How does an antibody hold a helical surface where greasy and charged side chains lie side by side? Leucines and a phenylalanine need shelter from water, while the glutamates, glutamines and arginines around them need polar partners. That is the problem posed by this site on the TnpV protein of Enterococcus faecalis.

The target sequence: MNLTYKENEDGVLIPQLAYPDNEPLGRFGTIALDRLEEKSKGRYTAMLMKGTLMTYGHQIEEKMNQRISELETLFEEQQPLTREQQMDTMTAWKIREQFRQQAIEVAMKEIIG

The starting antibody Fv: VH: QVQLQQSGAELVRPGTSVKISCKASGYNFTSSILGWVKQRPGHGLEWIGDILPVLDNTNYNEKFKGKATLTADTSSSTAYMQLSSLTSEDSAVYFCATRKKAFAYWGQGTTLTVSS VL: DIQMTQSSSSFSVSLGDRTTITCKASEDVGDRLAWFQQKPGNAPRLLISGVSNLETGVPSRFSGSGSGKDYTLSITSLQTEDVATYYCQQHFNGKITFGGGTKLEIK

The two are predicted to dock like this:
Amino acid sequence: MNLTYKENEDGVLIPQLAYPDNEPLGRFGTIALDRLEEKSKGRYTAMLMKGTLMTYGHQIEEKMNQRISELETLFEEQQPLTREQQMDTMTAWKIREQFRQQAIEVAMKEIIG
Amino acid sequence: QVQLQQSGAELVRPGTSVKISCKASGYNFTSSILGWVKQRPGHGLEWIGDILPVLDNTNYNEKFKGKATLTADTSSSTAYMQLSSLTSEDSAVYFCATRKKAFAYWGQGTTLTVSS
Amino acid sequence: DIQMTQSSSSFSVSLGDRTTITCKASEDVGDRLAWFQQKPGNAPRLLISGVSNLETGVPSRFSGSGSGKDYTLSITSLQTEDVATYYCQQHFNGKITFGGGTKLEIK
């Protein structure tokens, strides 16, 4: 792990974990890191110092997105839209958004906690 | 290897209830829909209903509402079907099967005999 | 409910012949159509999903086609192990229905 330092406004050197990440975290990775910091500050700090924190965040982000997509498909497969619902763009969008919100809620409980 | 193991054959009296189990292995139980199918001699295959174990959501064939109750226990990867108020018309082989779209994997079947 | 009708309850067919089994839906089920094979004492076996998609391990002499309300299962060069009952099945509206089945027998 390479550590660099940057001076803050008070003249104190703050370690900068050089973590060039070509893909910023999405919503779920960010939530996961916030929850890790709140619930396990020691683990969070250790992973930050090892340079593994962003990798963890991206792994959670990908796991969440994959699970949400899987759940959306299952929900719609068990409860398919009727022909009338599919032809009404607003209704179809509302129903699929409800599936997505349910999927997010389930995946959040399973993966993030 | 996906496997659905059903509970054994049942011989029961009319008017009673029975609960048939279906234990899943070899796949993520919360990643598919689990359905139940009835087969009587001469009547082909009838879909009873299905359950989405991740939410306990059920979907029933109207003919079997009030007759069948579907449940799932995700901690044991086991689905259950309870049949109530049994009559001779309930004598059949009952299959569990799992699907995302079509029923790709099936249990071995459970024979139910309702005899006075 | 979407009704699935298999007009023939049984056929007698010679070994090596081509045969087709038909299935008619009471309404358009799109690509939500599957075919199953069942031999006595066994669970059904999925042969074809999505009208025409052959499942892994199913011999290539089986094929499916159709659209709208009319669907077919074709078996080229019938073999002794193909003696079974065949069911179509739809899953268009979340309420699954099967055809009544078509039993193939050897002449």
């Amino acid at each position: 792990m390479n550590l660099t330092y940057k001076e803050n406004e008070d003249g104190v050197l703050i370690p900068q974990l050089a973590y060039p990440d070509n893909e910023p975290l999405g919503r779920f990775g960010t939530i996961a890191l916030d929850r890790l910091e709140e619930k396990s500050k020691g683990r969070y700090t250790a992973m930050l110092m090892k340079g593994t924190l962003m990798t963890y965040g991206h792994q959670i982000e990908e796991k969440m997105n994959q699970r949400i997509s899987e759940l959306e498909t299952l929900f719609e497969e068990q409860q398919p839209l009727t022909r009338e619902q599919q032809m009404d763009t607003m209704t179809a969008w509302k129903i699929r958004e409800q599936f997505r919100q349910q999927a997010i809620e389930v995946a959040m409980k399973e993966i993030i906690g | 290897q996906v496997q659905l193991q059903q509970s054994g054959a049942e011989l029961v009296r009319p008017g009673t209830s029975v609960k048939i189990s279906c234990k899943a292995s070899g796949y993520n139980f919360t990643s598919s829909i689990l359905g139940w199918v009835k087969q009587r001699p001469g009547h082909g295959l009838e879909w009873i209903g299905d359950i989405l174990p991740v939410l306990d959501n059920t979907n029933y064939n109207e003919k079997f509402k009030g007759k069948a109750t579907l449940t799932a226990d995700t901690s044991s990867s086991t689905a259950y079907m309870q049949l109530s108020s049994l009559t001779s018309e309930d004598s059949a082989v009952y299959f569990c099967a799992t699907r995302k779209k079509a029923f790709a994997y099936w249990g071995q079947g459970t024979t139910l005999t309702v005899s006075s | 409910d979407i009704q699935m009708t298999q007009s023939s309850s049984s056929f007698s067919v010679s070994l090596g012949d081509r045969t087709t089994i038909t299935c008619k839906a009471s309404e358009d089920v799109g690509d939500r159509l599957a075919w199953f094979q069942q031999k006595p004492g066994n669970a059904p076996r999925l042969l074809i999903s999505g009208v025409s998609n052959l499942e892994t391990g199913v011999p290539s002499r089986f094929s499916g086609s159709g659209s709208g309300k009319d669907y077919t299962l074709s078996i080229t060069s019938l073999q002794t192990e193909d003696v079974a009952t065949y069911y179509c099945q739809q899953h268009f509206n979340g309420k699954i229905t099967f055809g009544g089945g078509t039993k193939l027998e050897i002449k």

Numbering runs sequentially along each chain. Binder residues are labelled heavy or light, and unlabelled residues belong to the target. All structures here are models, and every effect on binding is a computed estimate that no experiment has tested. Each mutant is built on and compared with the incumbent, the best design so far.

Q: Heavy Asn57 in CDR-H2 hydrogen-bonds through its backbone to Gln78, and light Gly94 in CDR-L3 grazes Gln78 and Pro80. What does heavy Asn57Lys/light Gly94Ala do?

A: It is predicted to be helpful and becomes the incumbent. The lysine keeps the backbone bond and lies against Gln79, which also gains a hydrogen bond from heavy Asn59, while heavy Lys101 loosens on Glu77. Better coverage of the Gln79 loop may explain the gain, though neither swap can claim it alone.

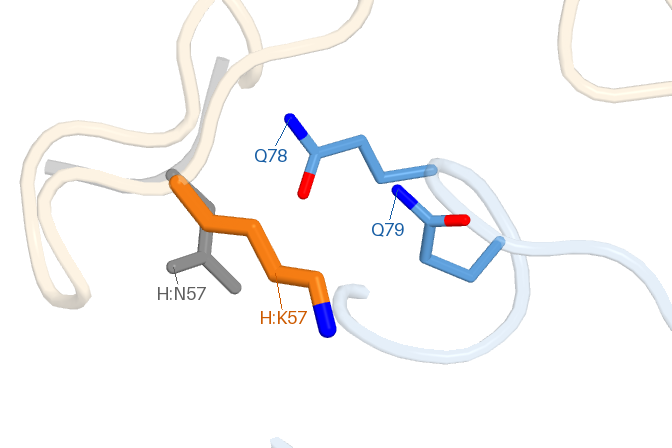
Heavy Asn57Lys beside Gln78 and Gln79, with the old side chain gray, the new one orange and target residues blue. Dashes in these pictures mark polar contacts in a single prediction; some don't hold up in repeat predictions, and the text doesn't count them.

Q: Heavy Ser32 in CDR-H1 brushes Leu74, and light Lys95 has no steady target contact. How does heavy Ser32Arg/light Lys95Ile fare?

A: It is predicted to destabilize the complex severely. No reliable pose emerges, and such sparse original contacts offer no explanation.

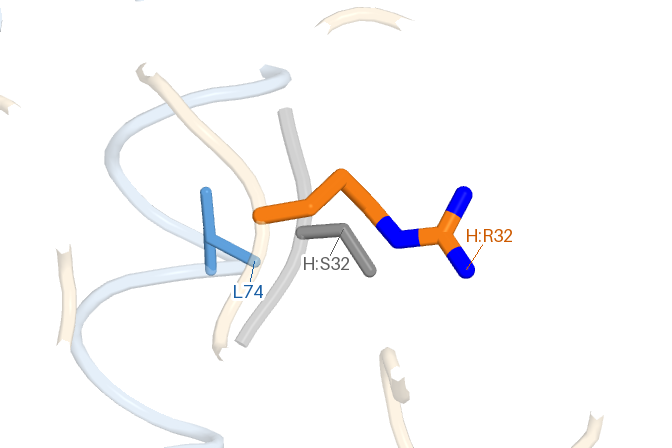
Heavy Ser32Arg near Leu74, overlaid on the incumbent's pose.

Q: Heavy Lys100 in CDR-H3 forms a salt bridge with Glu70, and light Ala94 skims Gln78, Gln79 and Pro80. What about heavy Lys100His/light Ala94Met?

A: The pair is predicted to be very harmful, leaving no dependable pose. Histidine, shorter and mostly neutral, probably cannot sustain the bridge, and methionine may crowd the target loop. Either could be responsible.

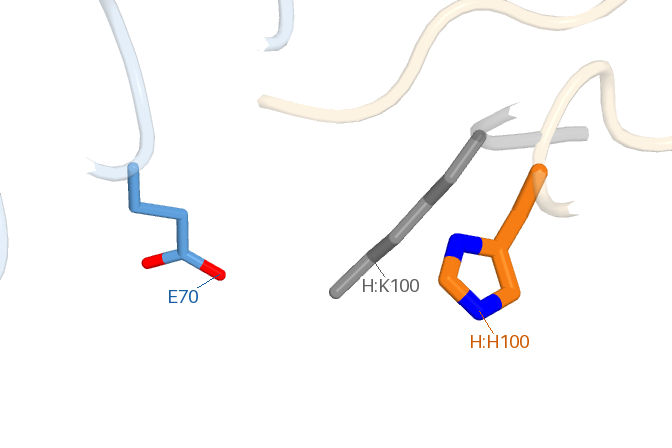
Heavy Lys100His near Glu70, overlaid on the incumbent's pose.

Q: Light Arg32 in CDR-L1 pairs with Glu77, and light Asn93 just reaches Pro80. What follows from light Arg32Lys/Asn93Thr?

A: These swaps are predicted to be harmless, and the incumbent stays. Lysine keeps the salt bridge and threonine the faint contact, suggesting that either positive side chain can serve Glu77 here.

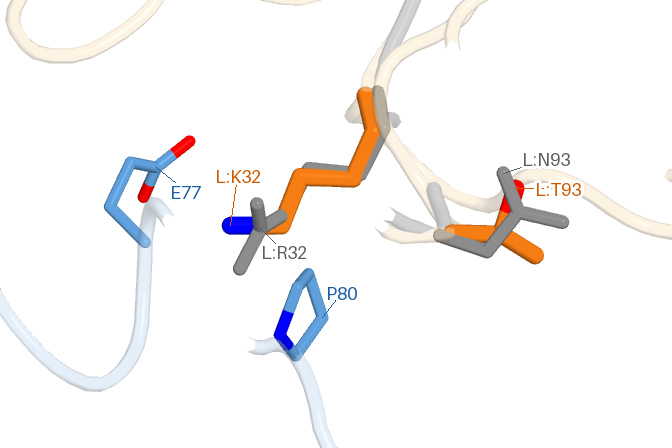
Light Arg32Lys/Asn93Thr with Glu77 and Pro80.

Q: Heavy Ser32 and heavy Lys101 only brush Leu74 and Glu77, respectively. What happens with heavy Ser32Arg/Lys101Thr?

A: This mutant is predicted to stabilize the complex, and both swaps are carried forward. The new residues touch just as lightly, and light Glu27 loses its salt bridge to Arg83, so contacts do not explain the gain. Since heavy Arg32 is accepted here, its earlier failure probably involved light Lys95Ile or the retained heavy Lys101.

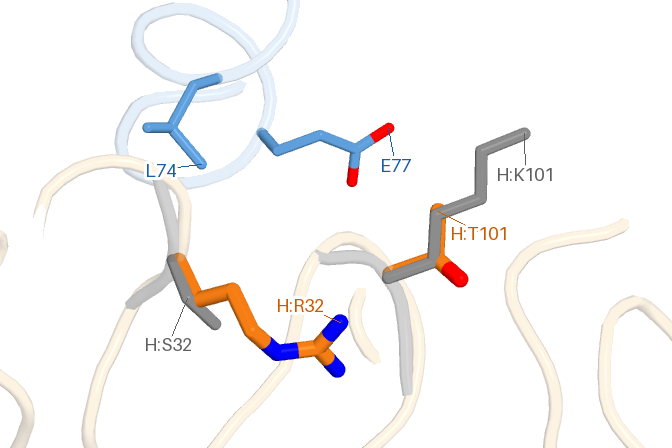
Heavy Ser32Arg/Lys101Thr with Leu74 and Glu77.

Q: Neither light Gly30 nor light Asp31 has steady contact with the target. What should we expect of light Gly30Asp/Asp31Asn?

A: The change is predicted to be strongly harmful. Both positions remain out of contact, yet the antibody shifts: heavy Thr30 and Ser31 release Arg67, and the CDR-H1 backbone bonds to Gln78 instead. Glycine permits unusual backbone angles, so its loss may reshape CDR-L1.

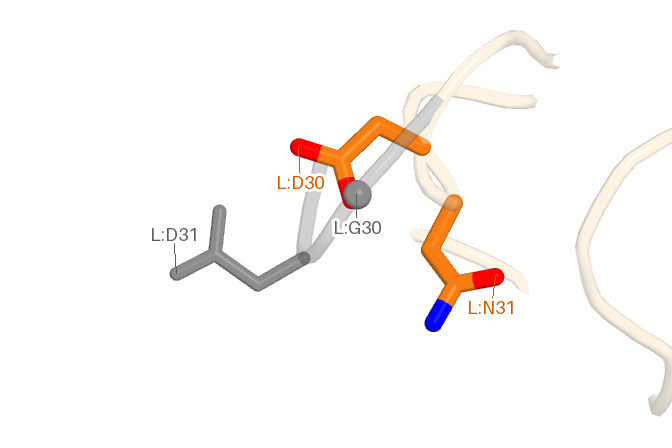
Light Gly30Asp/Asp31Asn, with no target residue close enough to draw.

Q: Heavy Asn28 grazes Arg67, while heavy Asp56 has no regular partner. Where does heavy Asn28Ser/Asp56Gly lead?

A: It is predicted to be neutral and is not adopted. Neither new residue holds the target, although light Glu27 regains its bridge to Arg83. Both positions seem peripheral.

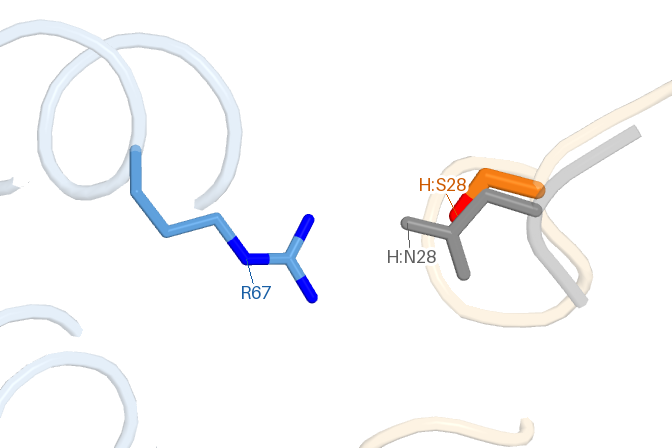
Heavy Asn28Ser near Arg67.

Q: Heavy Lys57 bonds to Gln78 and rests on Gln79, and light Asn93 skims Pro80. What does heavy Lys57Asn/light Asn93Thr do?

A: Binding is predicted to stay about the same, so the incumbent stands. The restored asparagine gives up the Gln79 packing but keeps the backbone bond. The lysine side chain thus looks dispensable, which cautions against crediting it with the first gain.

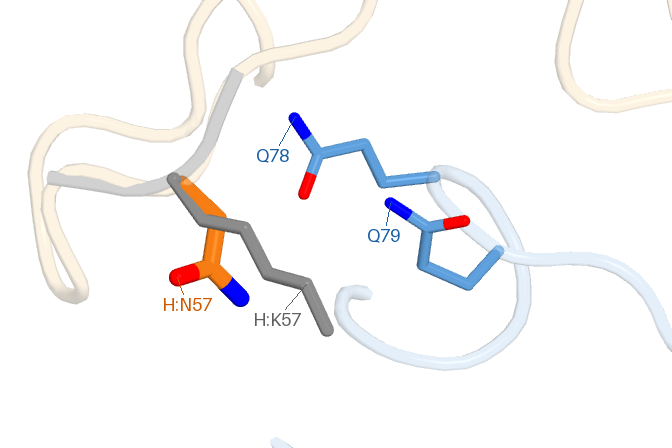
Heavy Lys57Asn beside Gln78 and Gln79.

Q: Heavy Val54 sits against Leu71, and heavy Leu55 against Phe75 and Gln102. How does heavy Val54Lys/Leu55Arg fare?

A: It is predicted to destabilize the complex greatly, and no convincing pose is found. Burying charges against this largely nonpolar patch would strip them of water with little in return, a likely reason.

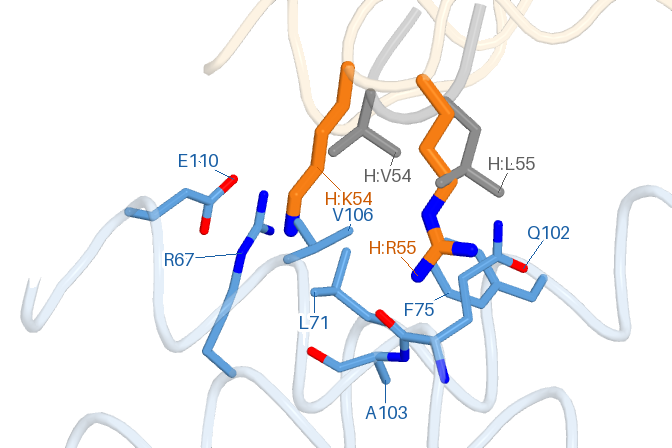
Heavy Val54Lys/Leu55Arg overlaid on the incumbent's pose, near Arg67, Leu71, Phe75, Gln102, Val106 and Glu110.

Q: Heavy Ile33 covers Leu74, Glu77 and Gln78, and heavy Leu52 covers Leu74, Phe75 and Gln78. What comes of heavy Ile33His/Leu52Gln?

A: These swaps are predicted to be very harmful. Histidine adds a hydrogen bond to the Leu74 backbone, but glutamine loses Phe75. Heavy Asp50 and Lys57 also lose their bonds to Gln78, and heavy Thr30 its backbone bond to Arg67. The centre of the interface apparently favors nonpolar packing over an extra polar bond.

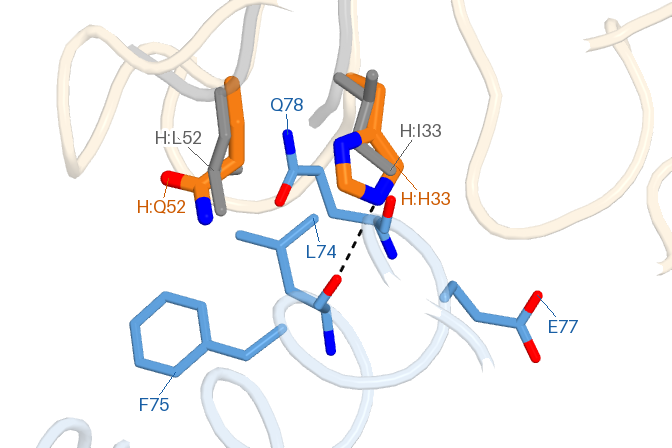
Heavy Ile33His/Leu52Gln with Leu74, Phe75, Glu77 and Gln78.

Q: Heavy Asn28 brushes Arg67, and the backbone of light Asp28 bonds to Arg83. What about heavy Asn28Val/light Asp28Thr?

A: The mutant is predicted to be harmless, without displacing the incumbent. Valine makes no steady contact, and threonine still hydrogen-bonds to Arg83. Heavy Ser31 loses its bonds to Arg67 and Glu70, so those may be expendable.

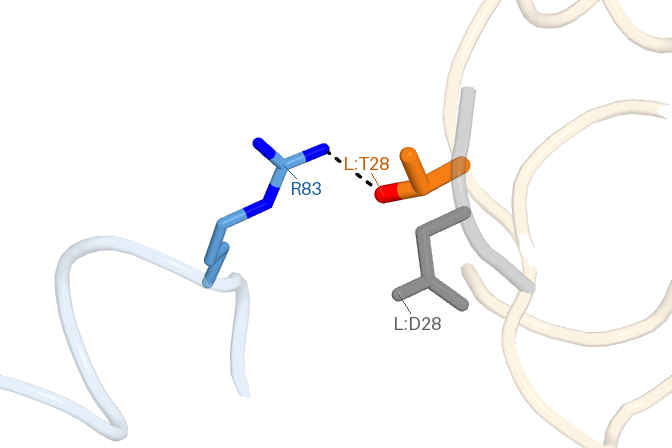
Light Asp28Thr beside Arg83.

Q: Heavy Thr58 grazes Gln78 and Gln79, while light Phe92 in CDR-L3 lies against Arg83. What is the effect of heavy Thr58Ile/light Phe92Val?

A: The complex is predicted to be sharply destabilized. Isoleucine loses contact, valine merely brushes Pro80 and Leu81, and the pose slips, breaking the CDR-H1 bonds to Arg67. An aromatic ring offers arginine a broad face that valine lacks, a plausible cause, though the heavy swap may contribute.

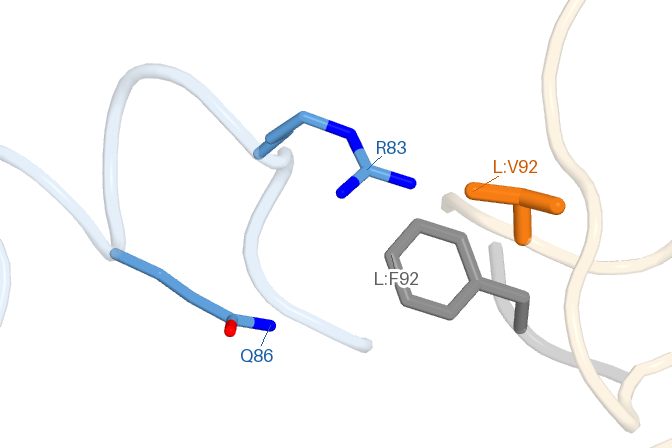
Light Phe92Val with Arg83 and Gln86.

Q: Heavy Thr30 holds Arg67 through both backbone and side chain, and light Arg32 bridges to Glu77. What happens with heavy Thr30Gly/light Arg32Lys?

A: This pair is predicted to be highly harmful. The pose moves, and neither new residue keeps a steady contact. Because the lysine swap is tolerated in an earlier mutant, suspicion falls on glycine, which removes a hydroxyl and may loosen the loop.

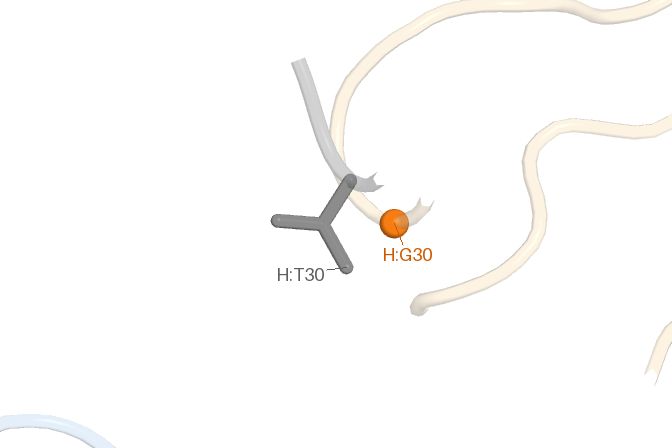
Heavy Thr30Gly, with the old binder overlaid on the new pose and no target residue close enough to draw.

Q: Light Phe92 rests on Arg83, and light Ala94 skims the Gln79 loop. How does light Phe92Tyr/Ala94Leu do?

A: It is predicted to destabilize the complex badly. Tyrosine hydrogen-bonds to Glu84 and the Arg83 backbone, and leucine presses on Gln79, but the pose shifts and CDR-H1 lets go of Arg67. Both mutants with a bulky residue at light 94 fare poorly, suggesting limited room, although each carries another swap.

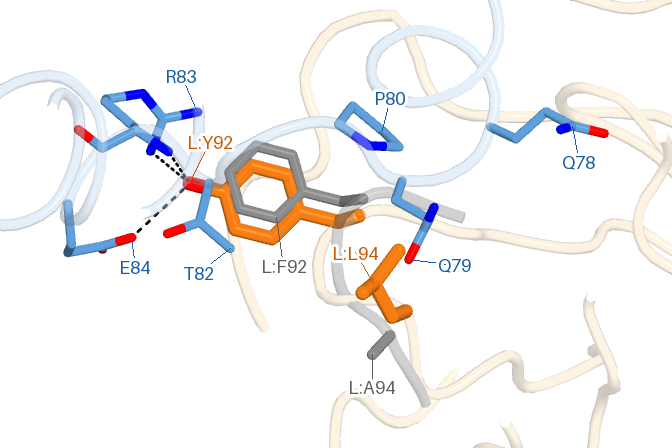
Light Phe92Tyr/Ala94Leu near Gln78 to Pro80 and Thr82 to Glu84, with the old binder overlaid on the new pose.

Q: Heavy Asn28 and light Asn93 make only glancing contact with Arg67 and Pro80, respectively. What does heavy Asn28Ser/light Asn93Thr bring?

A: It is predicted to be harmless but no improvement, and is set aside. Serine loses touch and threonine still grazes Pro80, as seen before at these apparently permissive edges.

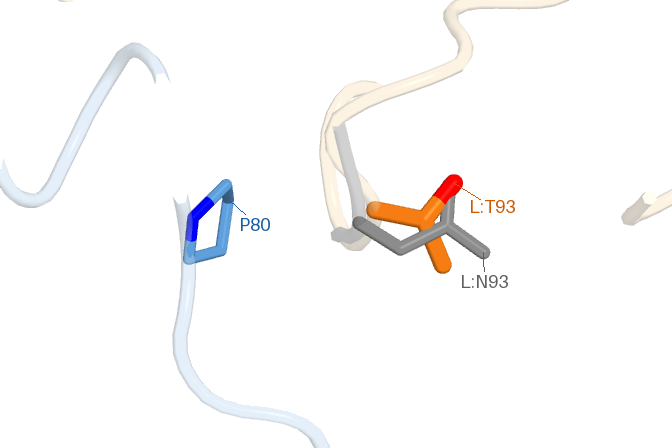
Light Asn93Thr beside Pro80.

Q: Heavy Ile51 brushes Gln78, and heavy Thr101 brushes Glu77. Where does heavy Ile51Gln/Thr101Leu lead?

A: The mutant is predicted to be harmful, though less so than the other setbacks. Glutamine still only grazes Gln78, while leucine packs against Glu77. A greasy group may suit that carboxylate poorly, or losing the isoleucine may weaken the support beneath CDR-H2.

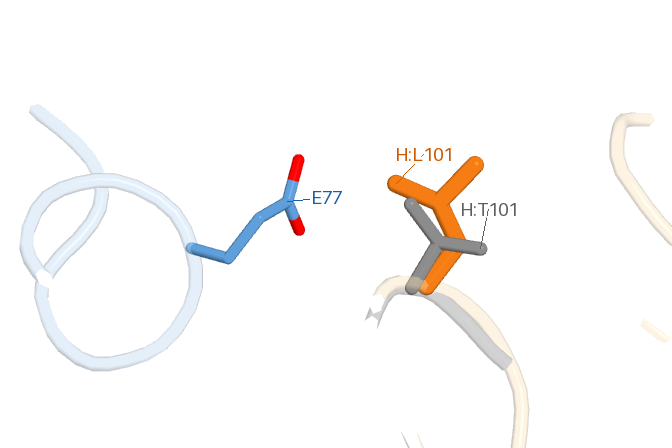
Heavy Thr101Leu beside Glu77.

Q: Heavy Leu52 lies over Leu74, Phe75 and Gln78, and light Asp28 makes a backbone bond to Arg83. What about heavy Leu52Met/light Asp28Ser?

A: Together they are predicted to be neutral, and the incumbent remains. Methionine covers the same residues and serine keeps the backbone bond, while heavy Thr101 settles on Glu77 and light Glu27 bridges to Arg83. Unlike glutamine, methionine preserves the nonpolar character that heavy 52 seems to need.

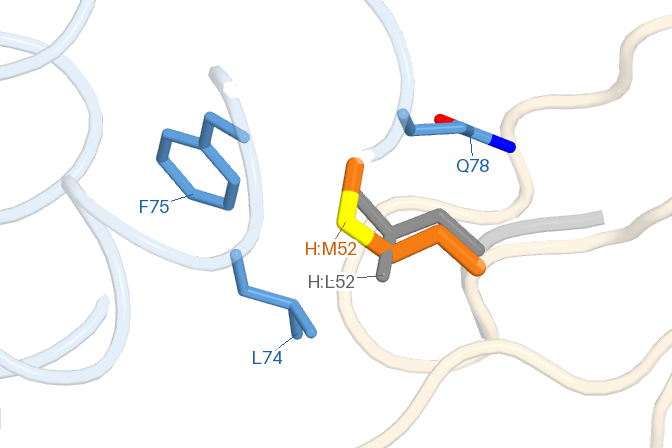
Heavy Leu52Met with Leu74, Phe75 and Gln78.

The best design overall carries heavy Ser32Arg/Asn57Lys/Lys101Thr and light Gly94Ala. Its interface is modelled with confidence, and it is predicted to bind far better than the start.

Its sequence: VH: QVQLQQSGAELVRPGTSVKISCKASGYNFTSRILGWVKQRPGHGLEWIGDILPVLDKTNYNEKFKGKATLTADTSSSTAYMQLSSLTSEDSAVYFCATRKTAFAYWGQGTTLTVSS VL: DIQMTQSSSSFSVSLGDRTTITCKASEDVGDRLAWFQQKPGNAPRLLISGVSNLETGVPSRFSGSGSGKDYTLSITSLQTEDVATYYCQQHFNAKITFGGGTKLEIK

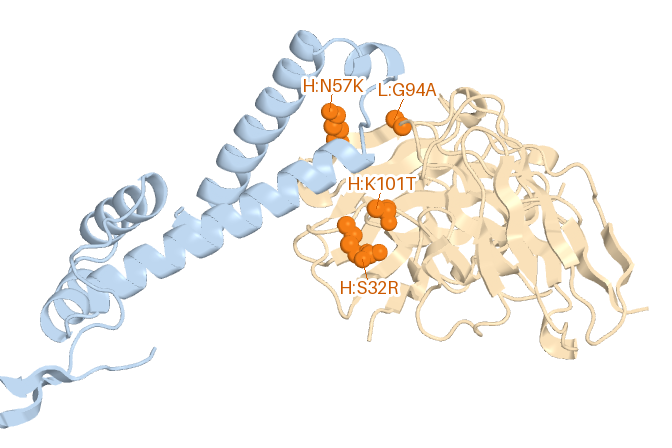
The final complex, with the target pale blue, the binder pale orange and side chains that differ from the start as orange spheres.

So what does this target want? The predictions favor a nonpolar centre, with heavy Ile33, Leu52, Val54 and Leu55 covering Leu71, Leu74 and Phe75, and methionine acceptable at heavy 52. Around it they favor positive side chains facing the glutamates: heavy Lys100 at Glu70, and heavy Arg99 and light Arg32 at Glu77. Heavy Asp50, Asn59 and the backbone of heavy 57 supply hydrogen bonds to Gln78. At the two ends, heavy Thr30 bonds to Arg67 and light Phe92 offers its ring to Arg83. Heavy 28, light 28 and light 93 accept the substitutes tried.

Because the swaps come in pairs, the warnings are inferences. The predictions argue against charged or polar side chains in the centre, bulk at light 94, and giving up heavy Thr30, heavy Lys100 or the ring at light 92. They also favor preserving light Gly30, Asp31 and Lys95, even though these make no steady contact. New contacts are poor compensation when the antibody slips from its hold on Arg67.